A minibinder for a chemoreceptor zinc-binding protein

The starting design is a 63-residue helical minibinder that lays its first and third helices against a mostly helical patch of a chemoreceptor zinc-binding protein from Sphaerotilaceae. Nothing here has been assayed: all structures and effects on binding are model predictions.

Starting binder: MKLSFSEIEEALQKLFDQVQNKSLSSKKKKKIIESYKKIYDNNDLTPSQREIFKNLLDELEER

Target, possibly a single domain of the protein: MSMIHGLASIAARLYLLDPLESQSVHSRRRNDTRCADGMDFGTAMRAHGALTRRLESALAGQDDPRLDIDLIRRCDTGRLGRWLHGDGYMLYGVLPAYRRLIVSHRNLHLAAADVLELLRAGQPREARALMQNGLYARYAEQVCAQLSQFFLDRGGRISVSSFGCLDDLDAAHPAVHAAQRPGDRLMA

Folding the sequences together gives this model.
């Protein structure tokens, strides 16, 4: 299955084929209510998960040596990163929670680059440790919680039970309830 | 006095956990910041480690 190392490219093409679906997201809002002006919660979470899947494939022996670590270190090239630094930033960049999400997402990509550097330096055990219980794992969980909270806040603050799932979020994603406290530093 | 990569990663993980800790007293926070700044200043950090370290220390100082 030589197609696995192209998974991120396939996902990117699916998102490009989805611009019309994304442009019809106003009608999709009746079917998927977690939109923030060109980014919905499901798409954001899939894009976030794609980075982890790519790193896990590399650790499983499917590392594409043409994958540039410096490109992974850049946090503005994937679907989520492009939105965070583009349209999302123009709309929400003044919000402290959005700025914290940008910093956490940046740190996630910095940790991802270290995973690949360790793997390619012949240190796969250390690379796996970052993924399983180190800084990569911590930032992956934090970004997930911050995305969930951001889209919850965007859906209105009338009742978190209007997600129909505050208790479900508590049961399914304890990290969302861990009250992530990233700093609200401006990006320098 | 230089820490290995793994020791620096462990320090970063502990600092991350401290930043999440809502019950840090101001005295403990000051000691933690002072201690971790020494690690930041006195070790050969990777570019990624250096930026993550700085972001975490900035975050802790804001609290």
């Amino acid at each position: 299955m030589s197609m696995i190392h192209g998974l991120a490219s396939i996902a990117a093409r699916l998102y490009l084929l989805d611009p019309l679906e994304s442009q019809s997201v106003h009608s999709r809002r009746r079917n998927d209510t977690r939109c923030a002006d060109g980014m919905d919660f499901g798409t954001a979470m899939r894009a976030h998960g794609a980075l982890t899947r790519r790193l896990e494939s590399a650790l499983a022996g499917q590392d594409d040596p043409r994958l540039d670590i410096d490109l992974i270190r850049r946090c503005d090239t994937g679907r989520l990163g492009r939105w965070l630094h583009g349209d999302g930033y123009m709309l929400y960049g003044v919000l402290p929670a959005y700025r914290r999400l940008i910093v956490s997402h940046r740190n996630l990509h910095l940790a991802a680059a270290d995973v690949l550097e360790l793997l390619r330096a012949g240190q796969p055990r250390e690379a796996r440790a970052l993924m399983q219980n180190g800084l990569y794992a911590r930032y992956a969980e934090q970004v997930c919680a911050q995305l969930s909270q951001f889209f919850l806040d965007r859906g209105g603050r009338i009742s978190v039970s209007s997600f129909g799932c505050l208790d479900d979020l508590d049961a399914a994603h304890p990290a969302v309830h861990a009250a992530q406290r990233p700093g609200d530093r401006l990006m320098a | 006095m230089k820490l290995s990569f793994s020791e620096i990663e462990e320090a970063l993980q502990k600092l991350f956990d401290q930043v999440q800790n809502k019950s840090l007293s101001s005295k403990k926070k000051k000691k933690i910041i002072e201690s971790y700044k020494k690690i930041y200043d006195n070790n050969d950090l990777t570019p990624s480690q250096r930026e993550i370290f700085k972001n975490l220390l900035d975050e802790l100082e804001e609290r």

On binder helix 1, Phe5 meets target Leu118, Leu12 meets target Leu135, and Phe16 lies against target Arg138, Tyr139 and Gln142. Binder Asp17 forms a salt bridge with Arg138. On helix 3, Ser48, Glu51 and Ile52 gather around target Leu110, while Asn55 hydrogen-bonds to target Asn107. Every residue numbered above 63 belongs to the target. Each variant is made from the best design so far, the incumbent, and judged against it.

1. What does E59S, on helix 3, do? Predicted binding is much weaker, and the starting design stays. Neither glutamate nor serine holds a lasting contact with the target here, so direct contacts do not explain the drop. One possibility is that negative charge helps at a distance, since the target site is rich in arginine.

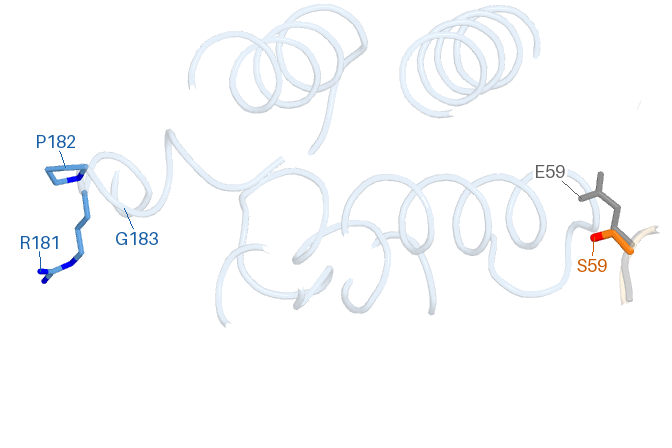
The E59S edit with target Arg181, Pro182 and Gly183; close-ups show the old side chain in gray, the new one in orange and target residues in blue. The close-ups each come from a single predicted structure, whose polar contacts are dashed; the text counts only contacts that most of the models share.

2. How does I52V, on helix 3, fare? The modelled interaction gets far weaker, so Ile52 remains. Isoleucine rests against target Asn107, Leu110, Leu135 and Tyr139, whereas valine, one carbon smaller, no longer reaches Leu135. Binder Ser48 also trades its hydrogen bond to the Leu110 backbone for one to Arg73. This largely nonpolar patch probably needs the extra bulk.

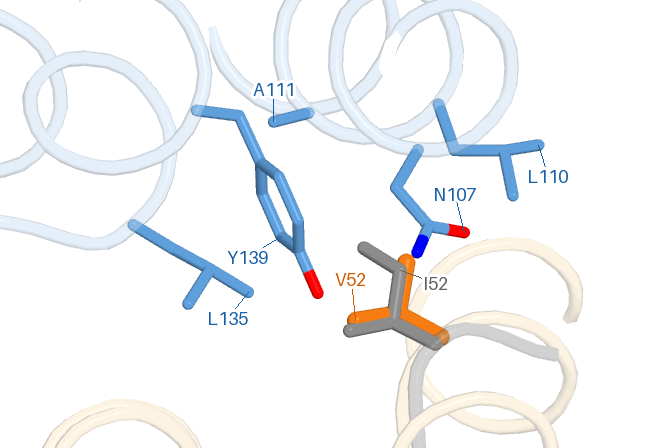
I52V among target Asn107, Leu110, Ala111, Leu135 and Tyr139.

3. What follows from Q20N, on helix 1? Predicted binding is stronger, and this variant becomes the incumbent. Glutamine only grazes target Gln142, but asparagine hydrogen-bonds to it. Both carry an amide, so the shorter side chain seems to place the same chemistry more favorably.

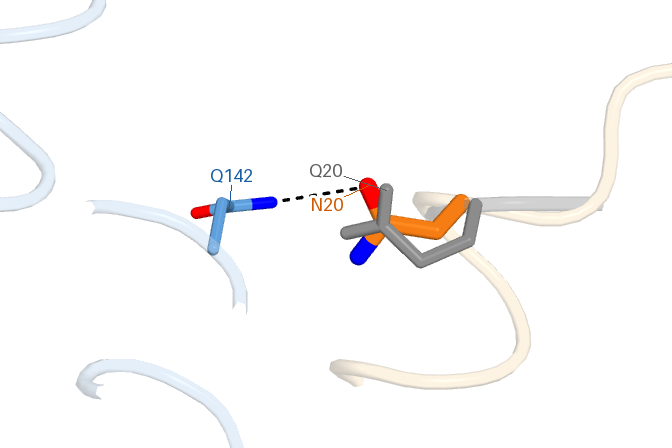
Q20N beside target Gln142, with the old binder laid onto the new pose.

4. Does E59L, on helix 3, change the picture? It makes the modelled interaction much weaker and is dropped. Glu59 has no regular partner on the target, and the leucine variant cannot be placed reliably, leaving no contacts to interpret. Like serine, leucine removes a negative charge, which may be the common cause.

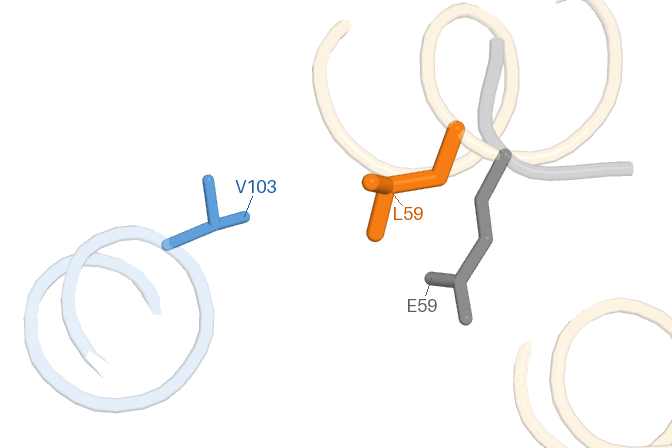
E59L with target Val103.

5. What happens when L12F on helix 1 joins K22I in a loop? The pair weakens predicted binding, and neither edit is kept. Phenylalanine meets target Leu135 as leucine does, and position 22 has no persistent contact in either form. Nearby, binder Phe5 gains Glu126 and Leu130, and binder Glu9 leaves Asp114 and bonds to the Leu135 backbone, but binder Gln13 loses Gly134 and Arg138. Helix 1 may be seated differently, though the two edits cannot be separated.

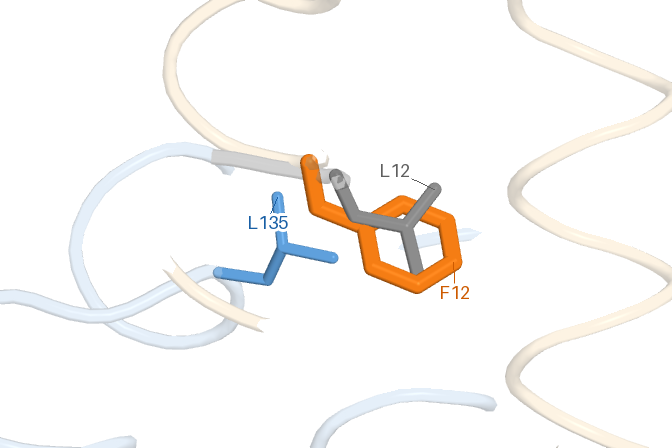
L12F against target Leu135.

6. How does the loop edit T46S turn out? The modelled interaction gets weaker, so Thr46 stays. Both side chains merely brush target Asp114, and the contacts offer no explanation. Threonine's extra methyl group might help shape the loop leading into helix 3.

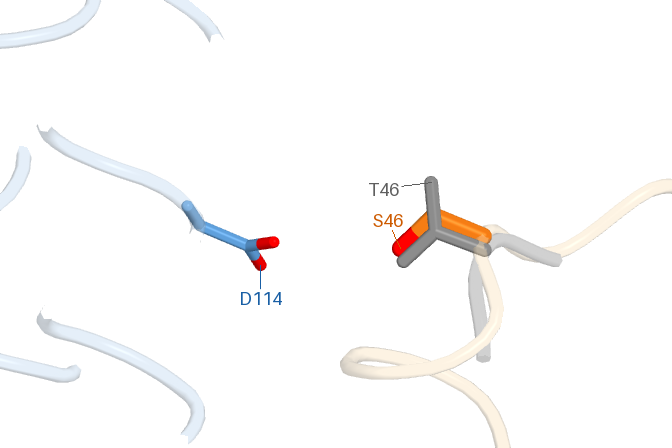
T46S near target Asp114.

7. What is the effect of F5W, on helix 1? Predicted binding is far weaker, and the incumbent holds. Phenylalanine touches target Leu118, while tryptophan also reaches Glu126 and Leu130. Binder Glu9 moves away from the like-charged Asp114 and gains a hydrogen bond to the Leu135 backbone. These changes look helpful and do not account for the result: touching more of the target need not mean fitting it better.

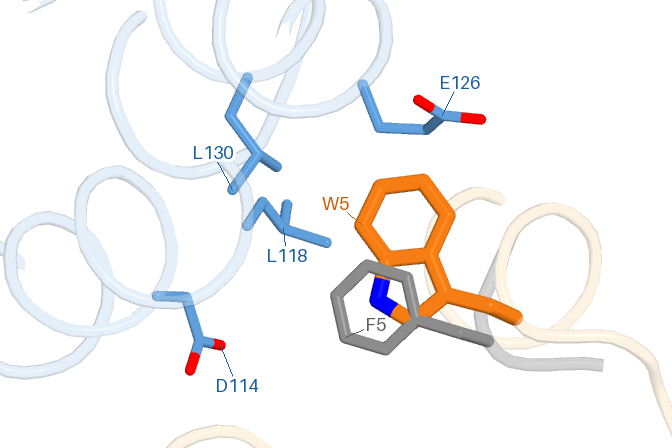
F5W with target Asp114, Leu118, Glu126 and Leu130.

8. What about L12F on helix 1 together with E51I on helix 3? The modelled interaction becomes much weaker, and both edits are discarded. In the incumbent, Leu12 sits against target Leu135, and Glu51 leans on Leu110 while forming a salt bridge with Arg106. The variant has no dependable placement. Isoleucine cannot make that bridge, a plausible cost, but L12F may contribute too.

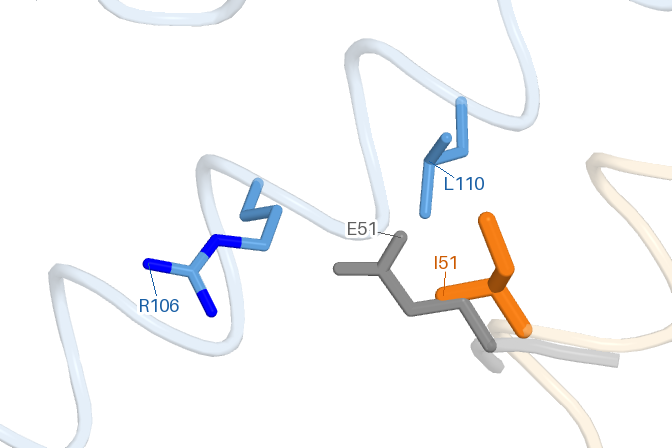
E51I with target Arg106 and Leu110.

9. How does the binder respond to S48A on helix 3 plus R63L at its tail? Much weaker predicted binding rules this variant out. Alanine still touches target Leu110 but lacks the hydroxyl through which serine bonds to that residue's backbone. Position 63 has no stable contact before or after. The lost hydrogen bond is the visible suspect, although its effect is not isolated.

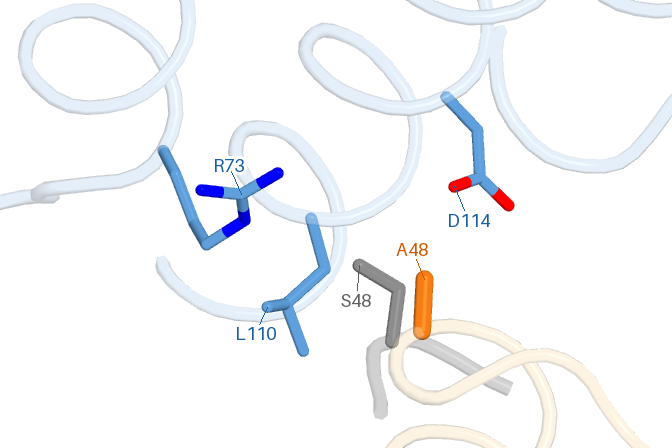
S48A with target Arg73, Leu110 and Asp114.

10. Where do F5W and N20T, both on helix 1, lead? They leave the modelled interaction far weaker and are not carried forward. Tryptophan again spreads from target Leu118 to Glu126 and Leu130, with the same shift in binder Glu9. Threonine only skims Gln142, giving up the hydrogen bond made by Asn20. Since F5W alone causes a large predicted loss, the share due to N20T is unknown.

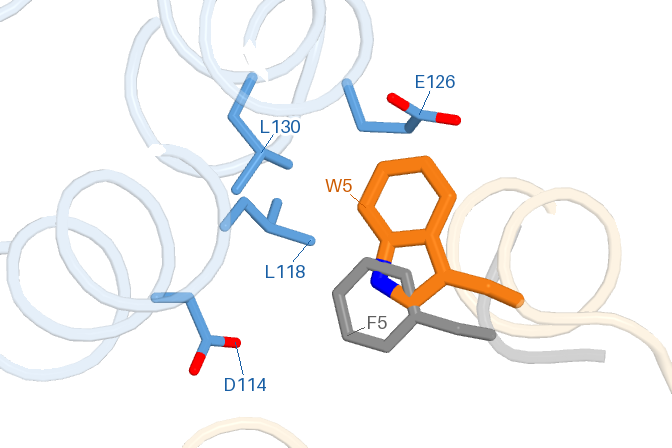
F5W alongside target Asp114, Leu118, Glu126 and Leu130.

11. What comes of pairing F5H on helix 1 with the loop edit T46Y? Predicted binding is weaker, so the incumbent stands. Histidine, smaller and more polar than phenylalanine, hardly reaches target Leu118, and tyrosine loses threonine's light touch on Asp114. Binder Glu9 gains contact with Leu135, while binder Ser48 loses its bond to the Leu110 backbone. Poorer nonpolar packing or a disturbed loop could each be responsible.

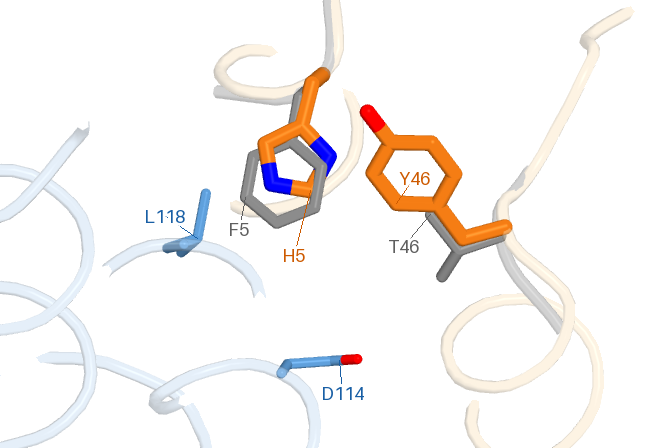
F5H and T46Y with target Asp114 and Leu118.

12. How does F16L, on helix 1, compare? The modelled interaction gets stronger, and Leu16 joins Asn20 in a new incumbent. Phenylalanine touches target Leu135, Arg138, Tyr139 and Gln142, while leucine keeps only Arg138 and Tyr139. Along the same helix, however, Phe5 gains target Leu130, Glu9 gains Leu135, and Gln13 hydrogen-bonds to the Asn133 backbone. A smaller nonpolar side chain may let the whole helix settle more snugly.

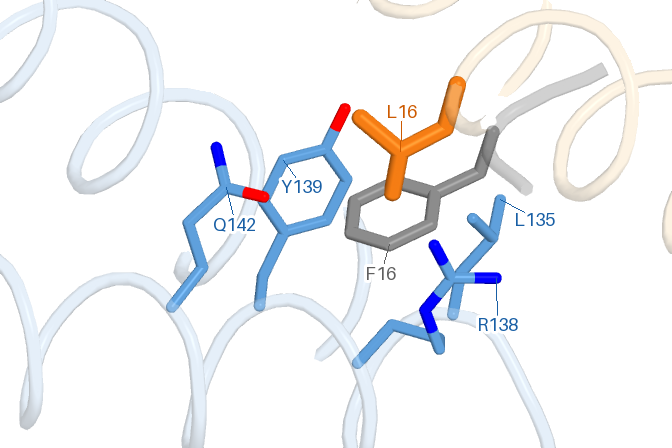
F16L with target Leu135, Arg138, Tyr139 and Gln142.

13. What does E51F, on helix 3, bring? Predicted binding becomes much weaker, and Glu51 is retained. The ring preserves contact with target Leu110 but cannot replace the salt bridge to Arg106. Because this edit comes alone, it suggests more directly than the E51I variant that the charge pair matters.

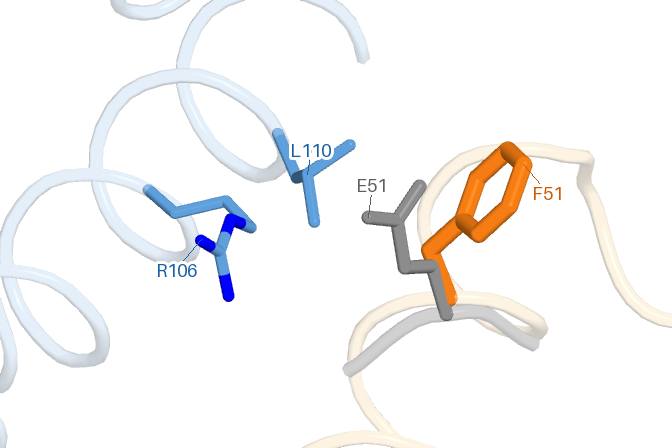
E51F beside target Arg106 and Leu110.

14. What results from E9R on helix 1 combined with E51H on helix 3? The modelled interaction is far weaker, and the incumbent is unchanged. Glu9 lies close to target Asp114, so reversing its charge might seem attractive, but it also rests on Leu130 and Leu135 and bonds to the Leu135 backbone. Histidine at 51 removes the acidic partner of Arg106. The variant's position on the target is too uncertain to read new contacts, and either edit could be costly.

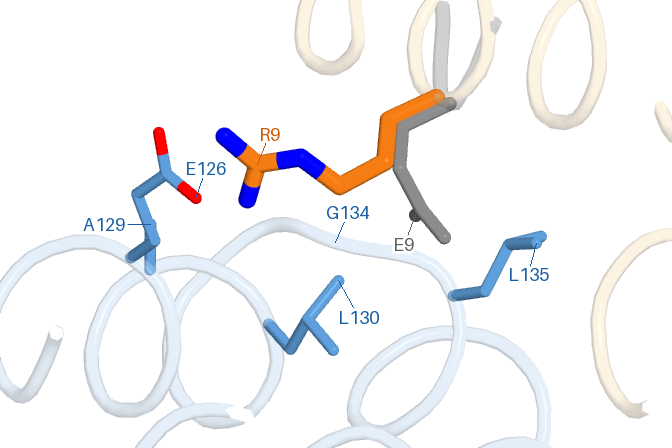
E9R with target Glu126, Ala129, Leu130, Gly134 and Leu135, the variant laid onto the earlier design's pose.

15. How does E59F, on helix 3, play out? It greatly weakens predicted binding and is set aside. Glu59 now lightly touches target Arg100 and Val103, whereas phenylalanine lies against Arg100. Binder Glu51 loses its salt bridge to Arg106, and binder Gln13 switches its hydrogen bond from the Asn133 backbone to Arg138. Small polar, aliphatic and aromatic replacements all fare poorly here, consistent with a need for negative charge.

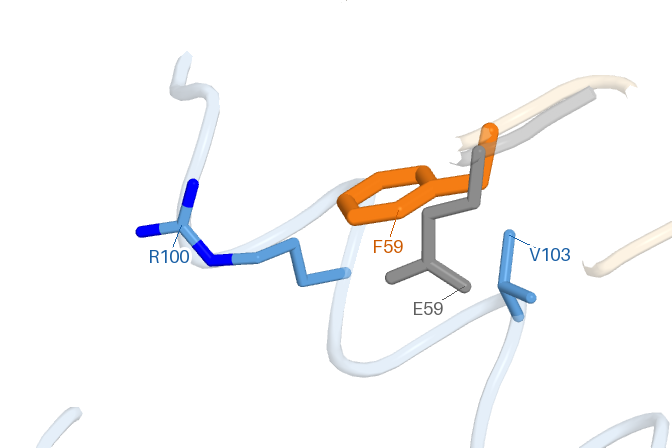
E59F with target Arg100 and Val103.

16. What do S48N and L56M, both on helix 3, do together? Predicted binding is stronger, and both pass into the incumbent. Ser48 hydrogen-bonds to target Asp114 and the Leu110 backbone; asparagine bonds to Arg73 and Asp114 while nestling against Leu110 and Asp114. An amide both accepts and donates hydrogen bonds, which suits these oppositely charged partners. Flexible methionine rests on Tyr139, which Leu56 only grazes. Binder Ile52 also gains Ala111, and binder Glu9 is no longer close to Asp114. Neither edit can be credited separately.

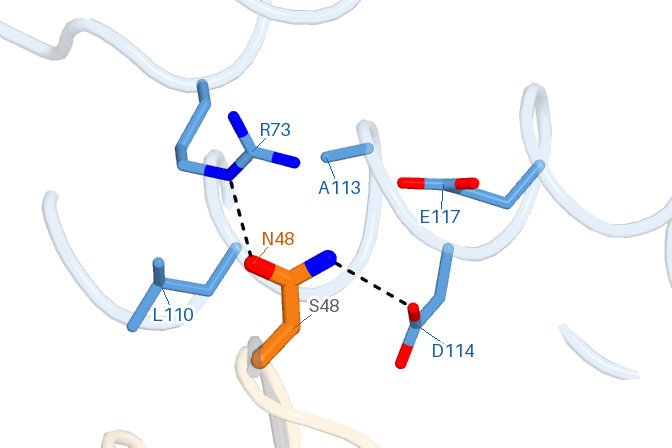
S48N with target Arg73, Leu110, Ala113, Asp114 and Glu117.

17. What happens with Q13R, on helix 1? The modelled interaction is essentially unchanged, so the incumbent keeps Gln13. Arginine still touches target Gly134 and Leu135, but loses glutamine's contact with Arg138 and its hydrogen bond to the Asn133 backbone. Those contacts may contribute little, or be offset by something not evident in the structure.

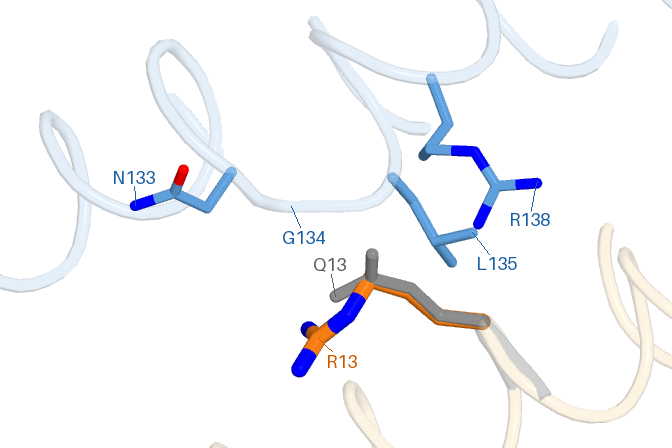
Q13R with target Asn133, Gly134, Leu135 and Arg138.

The best design overall carries F16L, Q20N, S48N and L56M. Its interface is confidently modelled, and its predicted binding is much stronger than that of the starting design.

Its sequence: MKLSFSEIEEALQKLLDQVNNKSLSSKKKKKIIESYKKIYDNNDLTPNQREIFKNMLDELEER

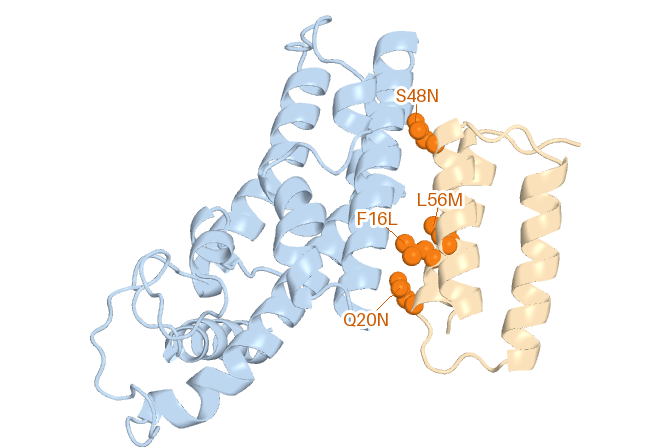
The whole final complex, with the target in pale blue, the binder in pale orange and side chains that differ from the start as orange spheres.

For this target, the predictions favor a nonpolar center built from carefully sized side chains. Binder Phe5 covers target Leu118 and Leu130, Leu12 and Ile52 meet Leu135, and Leu16 and Met56 meet Tyr139. Ile52 also reaches Asn107, Leu110 and Ala111.

Around that center, they favor short amides and acids. Binder Asn20 bonds to target Gln142, Asn55 to Asn107, and Asn48 to Arg73 and Asp114, although Asn48 and Met56 are supported only as a pair. Thr46 also bonds to Asp114. Binder Asp17 and Glu51 pair with Arg138 and Arg106 respectively, and Glu59 is preferred despite its modest contacts. Position 13 accepts glutamine or arginine.

The predictions argue against removing the acid at 51 or 59, trimming Ile52 to valine or Thr46 to serine, and enlarging Phe5 to tryptophan. At both positions 5 and 16, the bulkier residue touches more of the target yet gives weaker predicted binding, so fit appears to matter more than reach.